# Shaping a nanobody against an Ignicoccus SHSP domain

How can a binder grip a surface that mixes negative charge with oily side chains? This site, on an SHSP (small heat shock protein) domain-containing protein from Ignicoccus, sets a cluster of glutamates beside hydrophobic residues and stretches of strand. Charges need water or polar partners, whereas hydrophobic groups favor burial. Every structure and effect described here is computed, and none comes from a binding measurement.

Target: MVRVSPNGKAEPLHTVFDLPDRVEILIDLPLADEKSLTVSLYQKTLKVRAKLREKILIGGYEVEEYVKIMKIPEDVDEEYELEIVNREGPIVVIVFPKAARP

Starting nanobody: QVQLVESGGGLVQAGGSLRLSCAASGRKIRLYTAGWFRQAQGKEREFVATINRLLSNTYYTNSVKGRFTISRDDATNTVYLQMNSLKPEDTAIYYCAADRSFSAGPASGPSDYSYWGQGTQVTVSS

Computed backbone of the complex, before any changes:
Amino acid sequence: MVRVSPNGKAEPLHTVFDLPDRVEILIDLPLADEKSLTVSLYQKTLKVRAKLREKILIGGYEVEEYVKIMKIPEDVDEEYELEIVNREGPIVVIVFPKAARP
Amino acid sequence: QVQLVESGGGLVQAGGSLRLSCAASGRKIRLYTAGWFRQAQGKEREFVATINRLLSNTYYTNSVKGRFTISRDDATNTVYLQMNSLKPEDTAIYYCAADRSFSAGPASGPSDYSYWGQGTQVTVSS
């Protein structure tokens, strides 16, 4: 379920897979302009932003941008892998490796 | 933590060419947006060129467009700056920089980059 706020931003849907060797985060950004995508990490806080190609109404609010802000686990390597799947309705895949375990 | 070491600087006559190398170690350079900045004596560090992670889009400051080319070789874990048609105003210390953040547009501010090399001097004589 997409959360919205009155300032034109919506929190996109996401899925977190916590696996033995990595954490995978999938962020669903329907109708987003992939050319506006940013991904940053500061002090264990992941921030993903993308503008929509055009404003839409969600829950009675005009939305023009997705913003996802989340903490990442302390035990991951912060040098993440990044992939964009399906450029027209992009899904952002962010992979944080864990420390190697036998 | 990625470490960056520049090389290839030196003294060259105007109209000449140099290729700067930025060897990355500790991490794969493909995980980063990489850039080149330069600082002339008495001036602020300024943007020269960047190549973003993932999409590999390249961006240049206007004064070097058509003369400089940024590239990345993932097999050697190295970022390059090919500098052609050098002019005395290109004289500066050149810095390699990297950051794990992604933006499809240019990352042209020094504050956009978390990791920096020590710099390599380029001096262009007339």

Residues are numbered sequentially along each chain, without an antibody numbering scheme. Mutations are always in the binder, whose binding loops are CDR1, CDR2 and CDR3. Each variant is built on, and compared with, the best design so far.

## Variant 1: I29P + Y32N

In CDR1, Ile29 has no steady target contact, while Tyr32 packs against and hydrogen-bonds to target Glu79. What do a rigid proline and a smaller amide do here?

Result: The pair is predicted to be helpful and is carried forward. Pro29 makes no steady contact, and Asn32 only grazes target Tyr80. The binder shifts: its Arg27 loses target Asp77 and Glu79, its Arg30 switches salt bridges from Glu81 to Glu79, and its Arg53 pairs with Glu81. The new seating may explain the gain, but neither mutation can be credited alone.

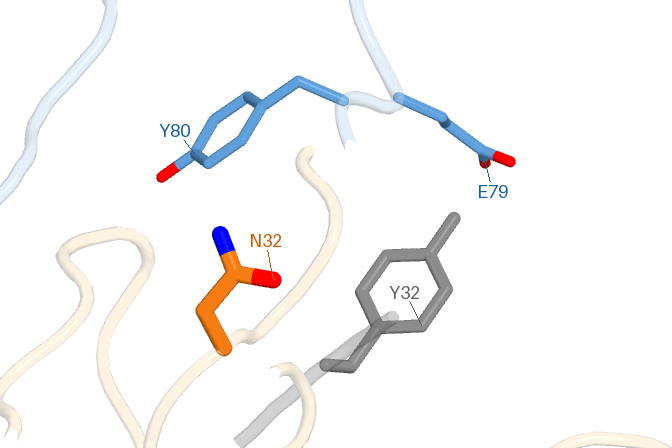
Y32N beside target Glu79 and Tyr80, with the old side chain gray, the new one orange and target residues blue, as in all close-ups. In every panel, a dashed line is a polar contact in that particular model; some don't hold up in repeat predictions, and the text doesn't count them.

## Variant 2: R30I + R100Y

Arg30 in CDR1 packs against target Glu79 and forms a salt bridge with it; Arg100 in CDR3 brushes target Tyr42. What if both become uncharged?

Result: This combination is predicted to be very harmful, and no reliable pose emerges. Losing positive charge near an acidic patch might matter, but the individual effects cannot be separated.

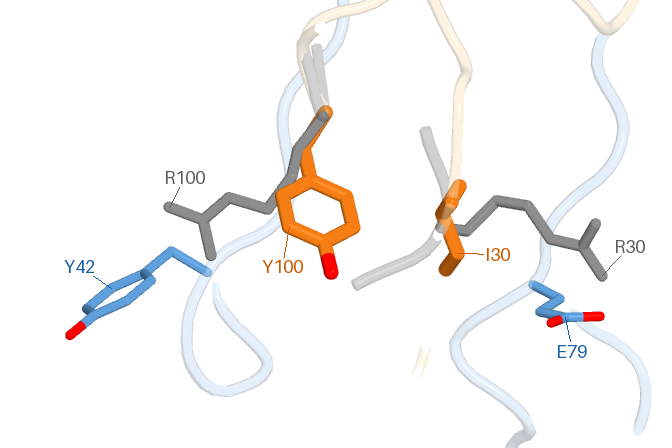
R100Y and R30I laid onto the earlier pose, with target Tyr42 and Glu79.

## Variant 3: S114A

Ser114 in CDR3 has no steady contact with the target. Does its hydroxyl matter?

Result: The mutation is predicted to be harmless, with no real gain, and is not kept. Ala114 also stays clear of the target, which probably explains the indifference.

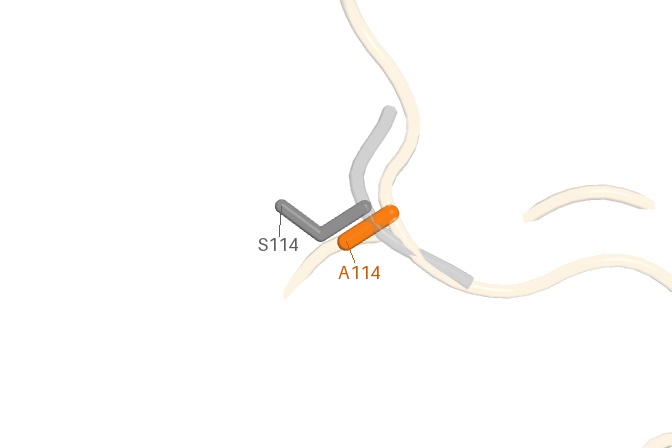
S114A, with no target residue close enough to be drawn.

## Variant 4: R100L

Binder Arg100 makes only glancing contact with target Tyr42. How does a branched hydrophobic side chain compare?

Result: Leucine is predicted to be strongly harmful. It packs against target Tyr80 and forms a backbone hydrogen bond with it, but the binder moves. Its Pro29 and Leu54 find new packing, while its Arg30 loses target Glu79 and its Arg53 trades the backbone of Tyr80 for that of Leu82. The new contacts apparently do not repay this rearrangement.

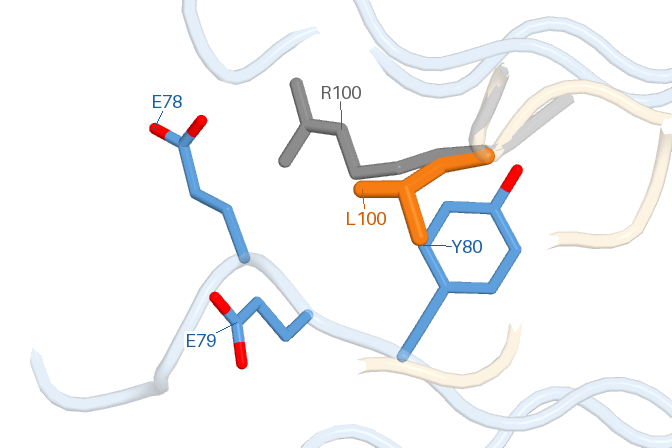
R100L with target Glu78, Glu79 and Tyr80, the old binder laid onto the new pose.

## Variant 5: L54Y + S101K + F102L + S103R

Leu54 in CDR2 rests on target Tyr80, Glu81 and Leu82. In CDR3, Ser101 packs against target Ser40, and Ser103 skims Leu37 and Thr38. Binder Phe102 covers target Leu37, Val39 and Leu82 and pairs its backbone with Val39. What follows from moving the aromatic bulk and adding charge?

Result: The set is predicted to be very harmful, leaving the binder's placement uncertain. Long charged side chains flanking a smaller residue 102 may disturb the strand pairing, though Tyr54 could also be responsible.

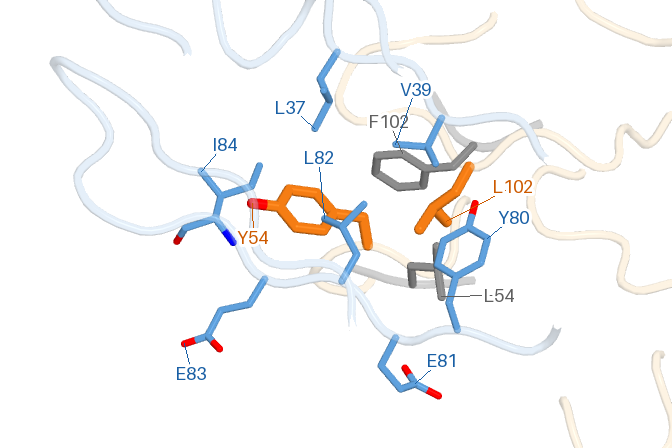
F102L and L54Y laid onto the earlier pose, with target Leu37, Val39 and Tyr80 through Ile84.

## Variant 6: L54V + F102W

Binder Leu54 and Phe102 both touch target Leu82, with Leu54 extending to Tyr80 and Glu81. Can one shrink while the other grows?

Result: The exchange is predicted to be harmful. Val54 retains only target Leu82, and binder Leu55 loses that residue. Trp102 adds target Ile84, and binder Arg30 and Arg100 gain salt bridges. Thinner CDR2 packing may outweigh these additions, or the tryptophan may itself be costly.

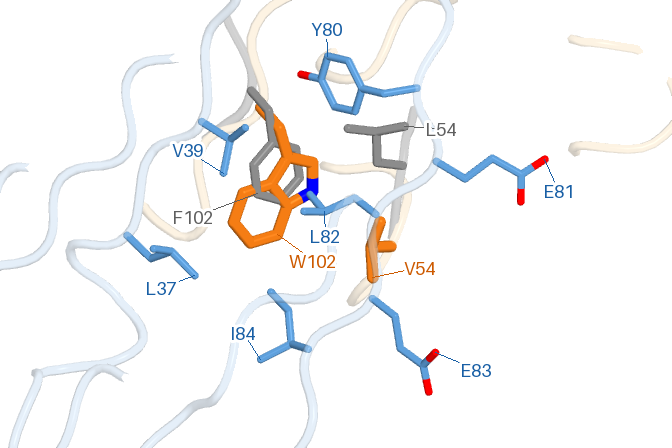
F102W and L54V with target Leu37, Val39 and Tyr80 through Ile84.

## Variant 7: F102W

Binder Phe102 sits against target Leu37, Val39 and Leu82. What does the larger ring do alone?

Result: On this background, tryptophan is predicted to be harmful. It keeps the same partners and the backbone bond to Val39, so the contacts do not explain the loss. Valine need not have caused the previous decline.

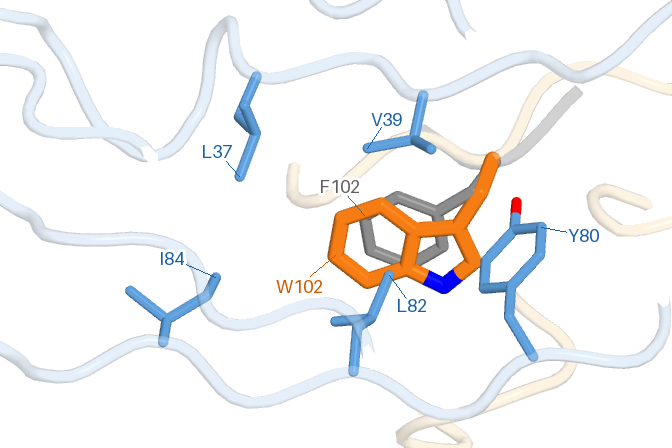
F102W with target Leu37, Val39, Tyr80, Leu82 and Ile84.

## Variant 8: R30E + L55V + F102W + A104V

Binder Arg30 pairs with target Glu79, Leu55 in CDR2 packs against target Leu82 and Ile84, and Phe102 covers the hydrophobic patch. Ala104 in CDR3 touches target Lys35 and bonds to the backbone of Leu37. How does a charge reversal fare alongside resized hydrophobic residues?

Result: Together they are predicted to be severely harmful, and the complex cannot be modelled with confidence. Glu30 could repel target Glu79, although the other mutations may contribute.

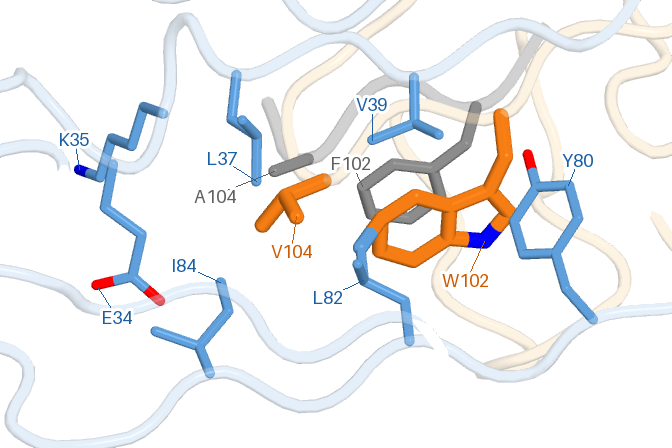
F102W and A104V with target Glu34, Lys35, Leu37, Val39, Tyr80, Leu82 and Ile84.

## Variant 9: P29I + N32Y + R53W + L54G

Binder Pro29, without steady contact, and Asn32, grazing target Tyr80, revert to their starting identities. In CDR2, Arg53 bonds to the Tyr80 backbone and pairs with Glu81, while Leu54 lies across target residues 80 to 82. Can a tryptophan and a glycine take over?

Result: The variant is predicted to be very harmful. In a shifted pose, Trp53 packs against target Tyr80 and Leu82, and binder Arg100 engages Tyr80. Ile29, Tyr32 and Gly54 make no steady contact, while binder Arg30 loses Glu79 and Leu55 loses Leu82. The new ring probably cannot replace both the polar bonds and the leucine packing.

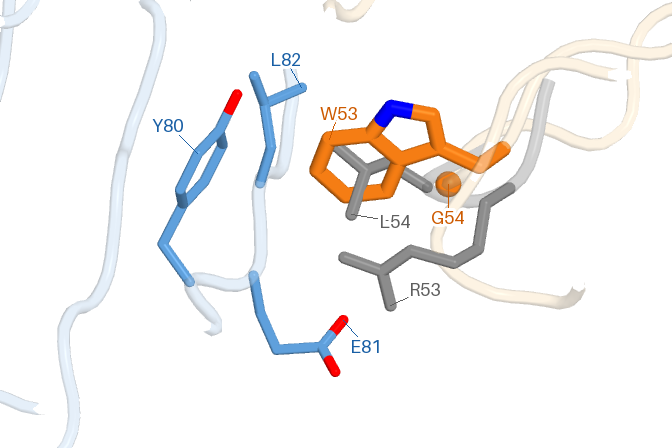
R53W and L54G with target Tyr80, Glu81 and Leu82.

## Variant 10: R30F + L54R + R100L + A104N

Binder Arg30 contacts target Glu79, Leu54 covers residues 80 to 82, Arg100 brushes Tyr42, and Ala104 meets Lys35 and Leu37. What if polar and nonpolar character is swapped at each?

Result: The swaps are predicted to be highly harmful and yield no dependable pose. R100L was already costly alone, and arginine may suit the hydrophobic surroundings of position 54 poorly.

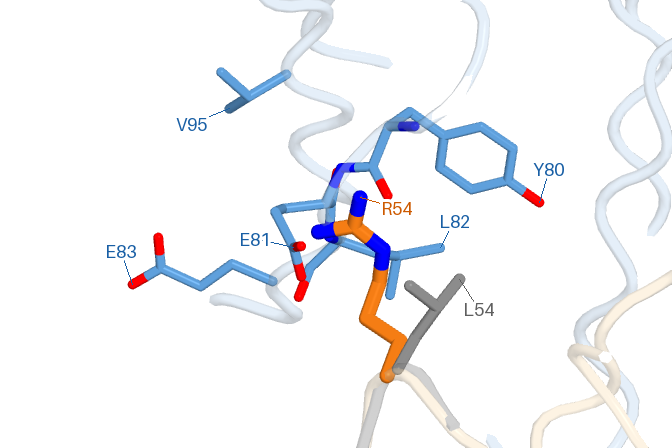
L54R laid onto the earlier pose, with target Tyr80 through Glu83 and Val95.

## Variant 11: R30K + R53K + A104I + G105P

Binder Arg30 and Arg53 pair with target Glu79 and Glu81. In CDR3, Ala104 and Gly105 form backbone hydrogen bonds with target Leu37 and Lys35, respectively. What happens when the charges stay but CDR3 becomes bulkier and stiffer?

Result: The change is predicted to be very harmful, with no trustworthy placement. Proline lacks a backbone NH and restricts the chain's shape, so it may break the pairing, though it is not tested alone.

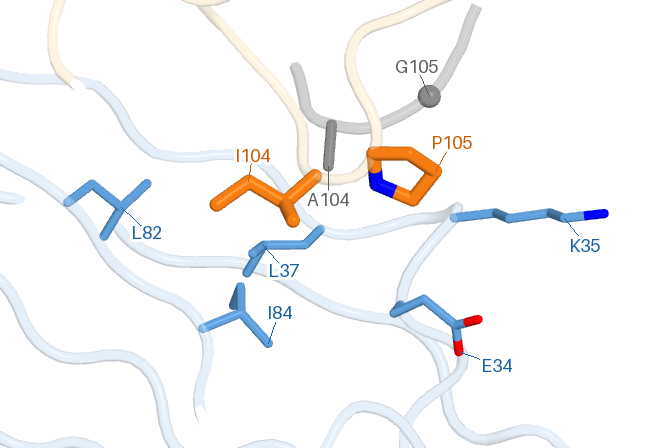
A104I and G105P with target Glu34, Lys35, Leu37, Leu82 and Ile84.

## Variant 12: R30I

Binder Arg30 both packs against target Glu79 and forms a salt bridge with it. What does isoleucine alone do there?

Result: R30I is predicted to be helpful and joins the best design so far. Ile30 keeps the packing without the salt bridge. Exposed ion pairs often contribute little because water competes for them, so a compact, less flexible side chain may serve better.

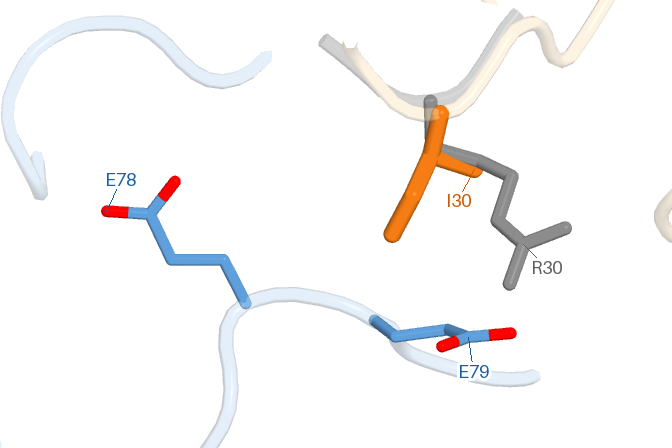
R30I with target Glu78 and Glu79.

## Variant 13: L54Y + R100G + S103G + A104N

Binder Leu54 covers target residues 80 to 82. Arg100 skims target Leu41 and Tyr42, Ser103 skims Leu37 and Thr38, and Ala104 packs against Lys35 and Leu37. How does a more flexible, more polar CDR3 combine with a ring in CDR2?

Result: This set is predicted to be strongly harmful, and the pose is unresolved. The glycines may loosen CDR3, but Tyr54 and Asn104 are also suspects.

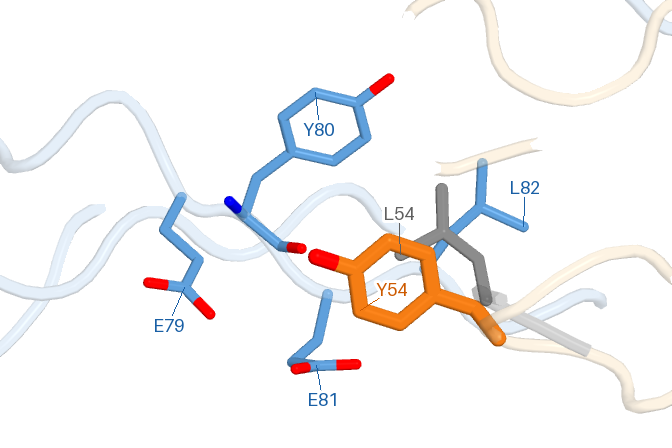
L54Y laid onto the earlier pose, with target Glu79 through Leu82.

## Variant 14: A34Y + N52D + R100Y + F102W

Ala34 in CDR1 and Asn52 in CDR2 have no steady target contact. Binder Arg100 grazes target Leu41 and Tyr42, and Phe102 covers Leu37, Val39 and Leu82. What do larger aromatics and an added acid bring?

Result: The combination is predicted to be helpful, and all its mutations are kept. Tyr100 packs against target Ser40 and Tyr42, Trp102 retains the phenylalanine's contacts, and Tyr34 and Asp52 make no steady ones. Binder Ile30 gains target Glu78, and Asn32 hydrogen-bonds to Tyr80. Binder Leu54, Leu55 and Ala104 each lose some packing, and framework Asp74 approaches the like-charged Glu79.

Variants 2 and 7 fared poorly with Tyr100 and Trp102, respectively, so context matters. Tyr34 or Asp52 may support the loops indirectly, but no mutation is isolated.

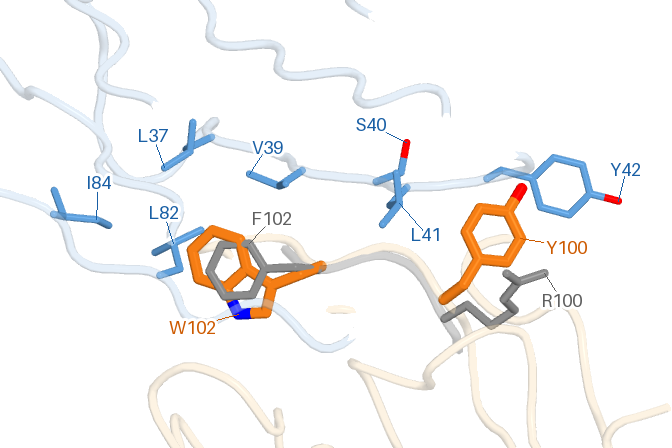
F102W and R100Y with target Leu37, Val39 through Tyr42, Leu82 and Ile84.

## Variant 15: L54Y

Binder Leu54 now packs against target Tyr80 and Leu82. How does tyrosine fare by itself?

Result: It is predicted to be very harmful. Tyr54 adds packing against target Glu81 and a hydrogen bond to the Tyr80 backbone, while binder Trp102 reaches Ile84 and Asp74 moves away from Glu79. However, binder Arg53 loses its salt bridge to Glu81. The ring may crowd this region, which would also fit variants 5 and 13.

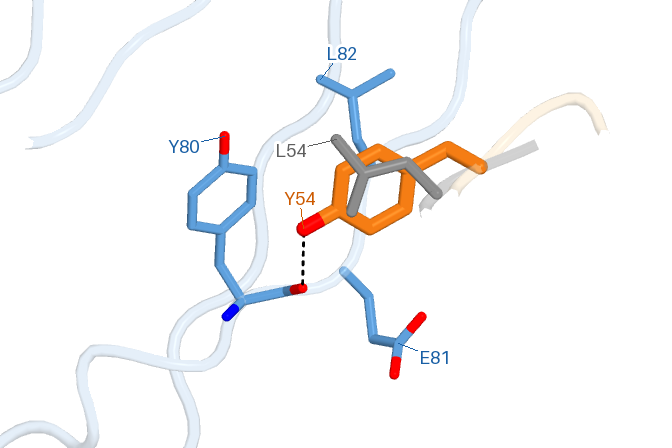
L54Y with target Tyr80, Glu81 and Leu82.

## Variant 16: K28R + N32Y + R53W + L54G

Lys28 in CDR1 pairs with target Glu78, near Lys44. Binder Asn32 bonds to target Tyr80, Arg53 engages Glu79, Glu81 and the Tyr80 backbone, and Leu54 rests on Tyr80 and Leu82. Does tryptophan with glycine behave differently on this background?

Result: These mutations are predicted to be severely harmful, and no convincing pose forms. As in variant 9, removing both Arg53 and Leu54 is a plausible cause.

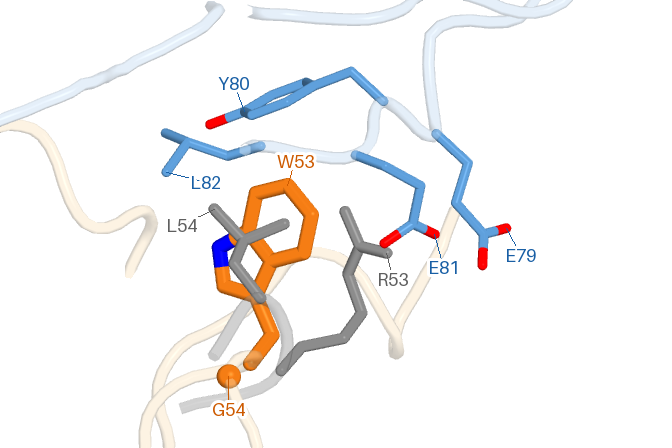
R53W and L54G laid onto the earlier pose, with target Glu79 through Leu82.

## Variant 17: R53Y + S103L

Binder Arg53 bridges target Glu79 and Glu81, while Ser103 lightly touches target Leu37 and Thr38. What do tyrosine and leucine offer instead?

Result: The pair is predicted to be very harmful, leaving the binding mode in doubt. Tyrosine cannot form salt bridges, a likely cost, although Leu103 may share responsibility.

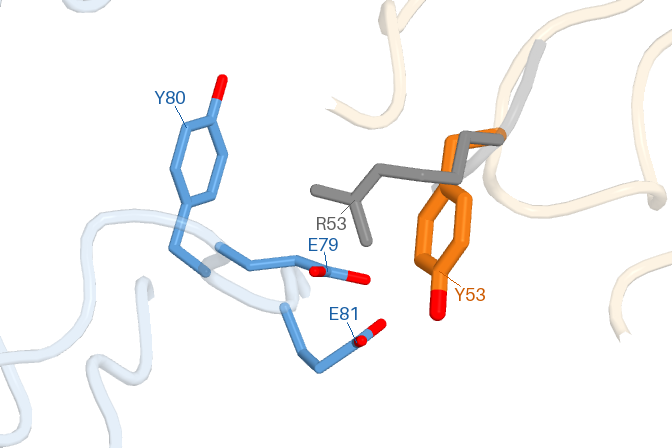
R53Y laid onto the earlier pose, with target Glu79, Tyr80 and Glu81.

## The final design

Variant 14 is the best overall, carrying I29P + R30I + Y32N + A34Y + N52D + R100Y + F102W. It is predicted to be far better than the start, with a confidently modelled interface.

Final nanobody: QVQLVESGGGLVQAGGSLRLSCAASGRKPILNTYGWFRQAQGKEREFVATIDRLLSNTYYTNSVKGRFTISRDDATNTVYLQMNSLKPEDTAIYYCAADYSWSAGPASGPSDYSYWGQGTQVTVSS

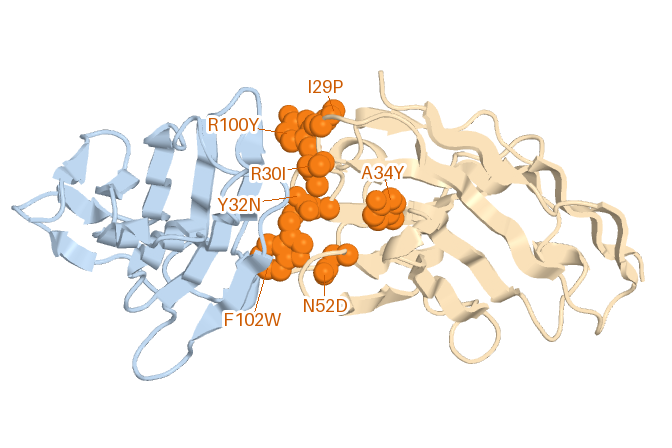
The whole final complex, with the target pale blue, the binder pale orange and side chains that differ from the start as orange spheres.

## What this target wants from a binder

At the acidic patch, the predictions favor selectively placed charge. Binder Arg53 engages target Glu79, Glu81 and the Tyr80 backbone, and binder Lys28 pairs with Glu78, though neither is mutated alone. Position 30 does better with isoleucine than arginine, and the small amide of Asn32 bonds to target Tyr80.

Around target Leu82, they favor leucines at binder positions 54 and 55 and an aromatic at 102, which also covers Leu37 and Val39. Trp102, like Tyr100 against target Ser40 and Tyr42, is favored only in the final combination. Binder residues 102, 104 and 105 pair their backbones with target Val39, Leu37 and Lys35, and the small Ala104 and Gly105 appear to suit that close approach.

The predictions argue against tyrosine at 54 and leucine at 100 and, less directly, against replacing Arg53 or enlarging residues 103 to 105. Extra contacts deserve caution when they displace existing ones.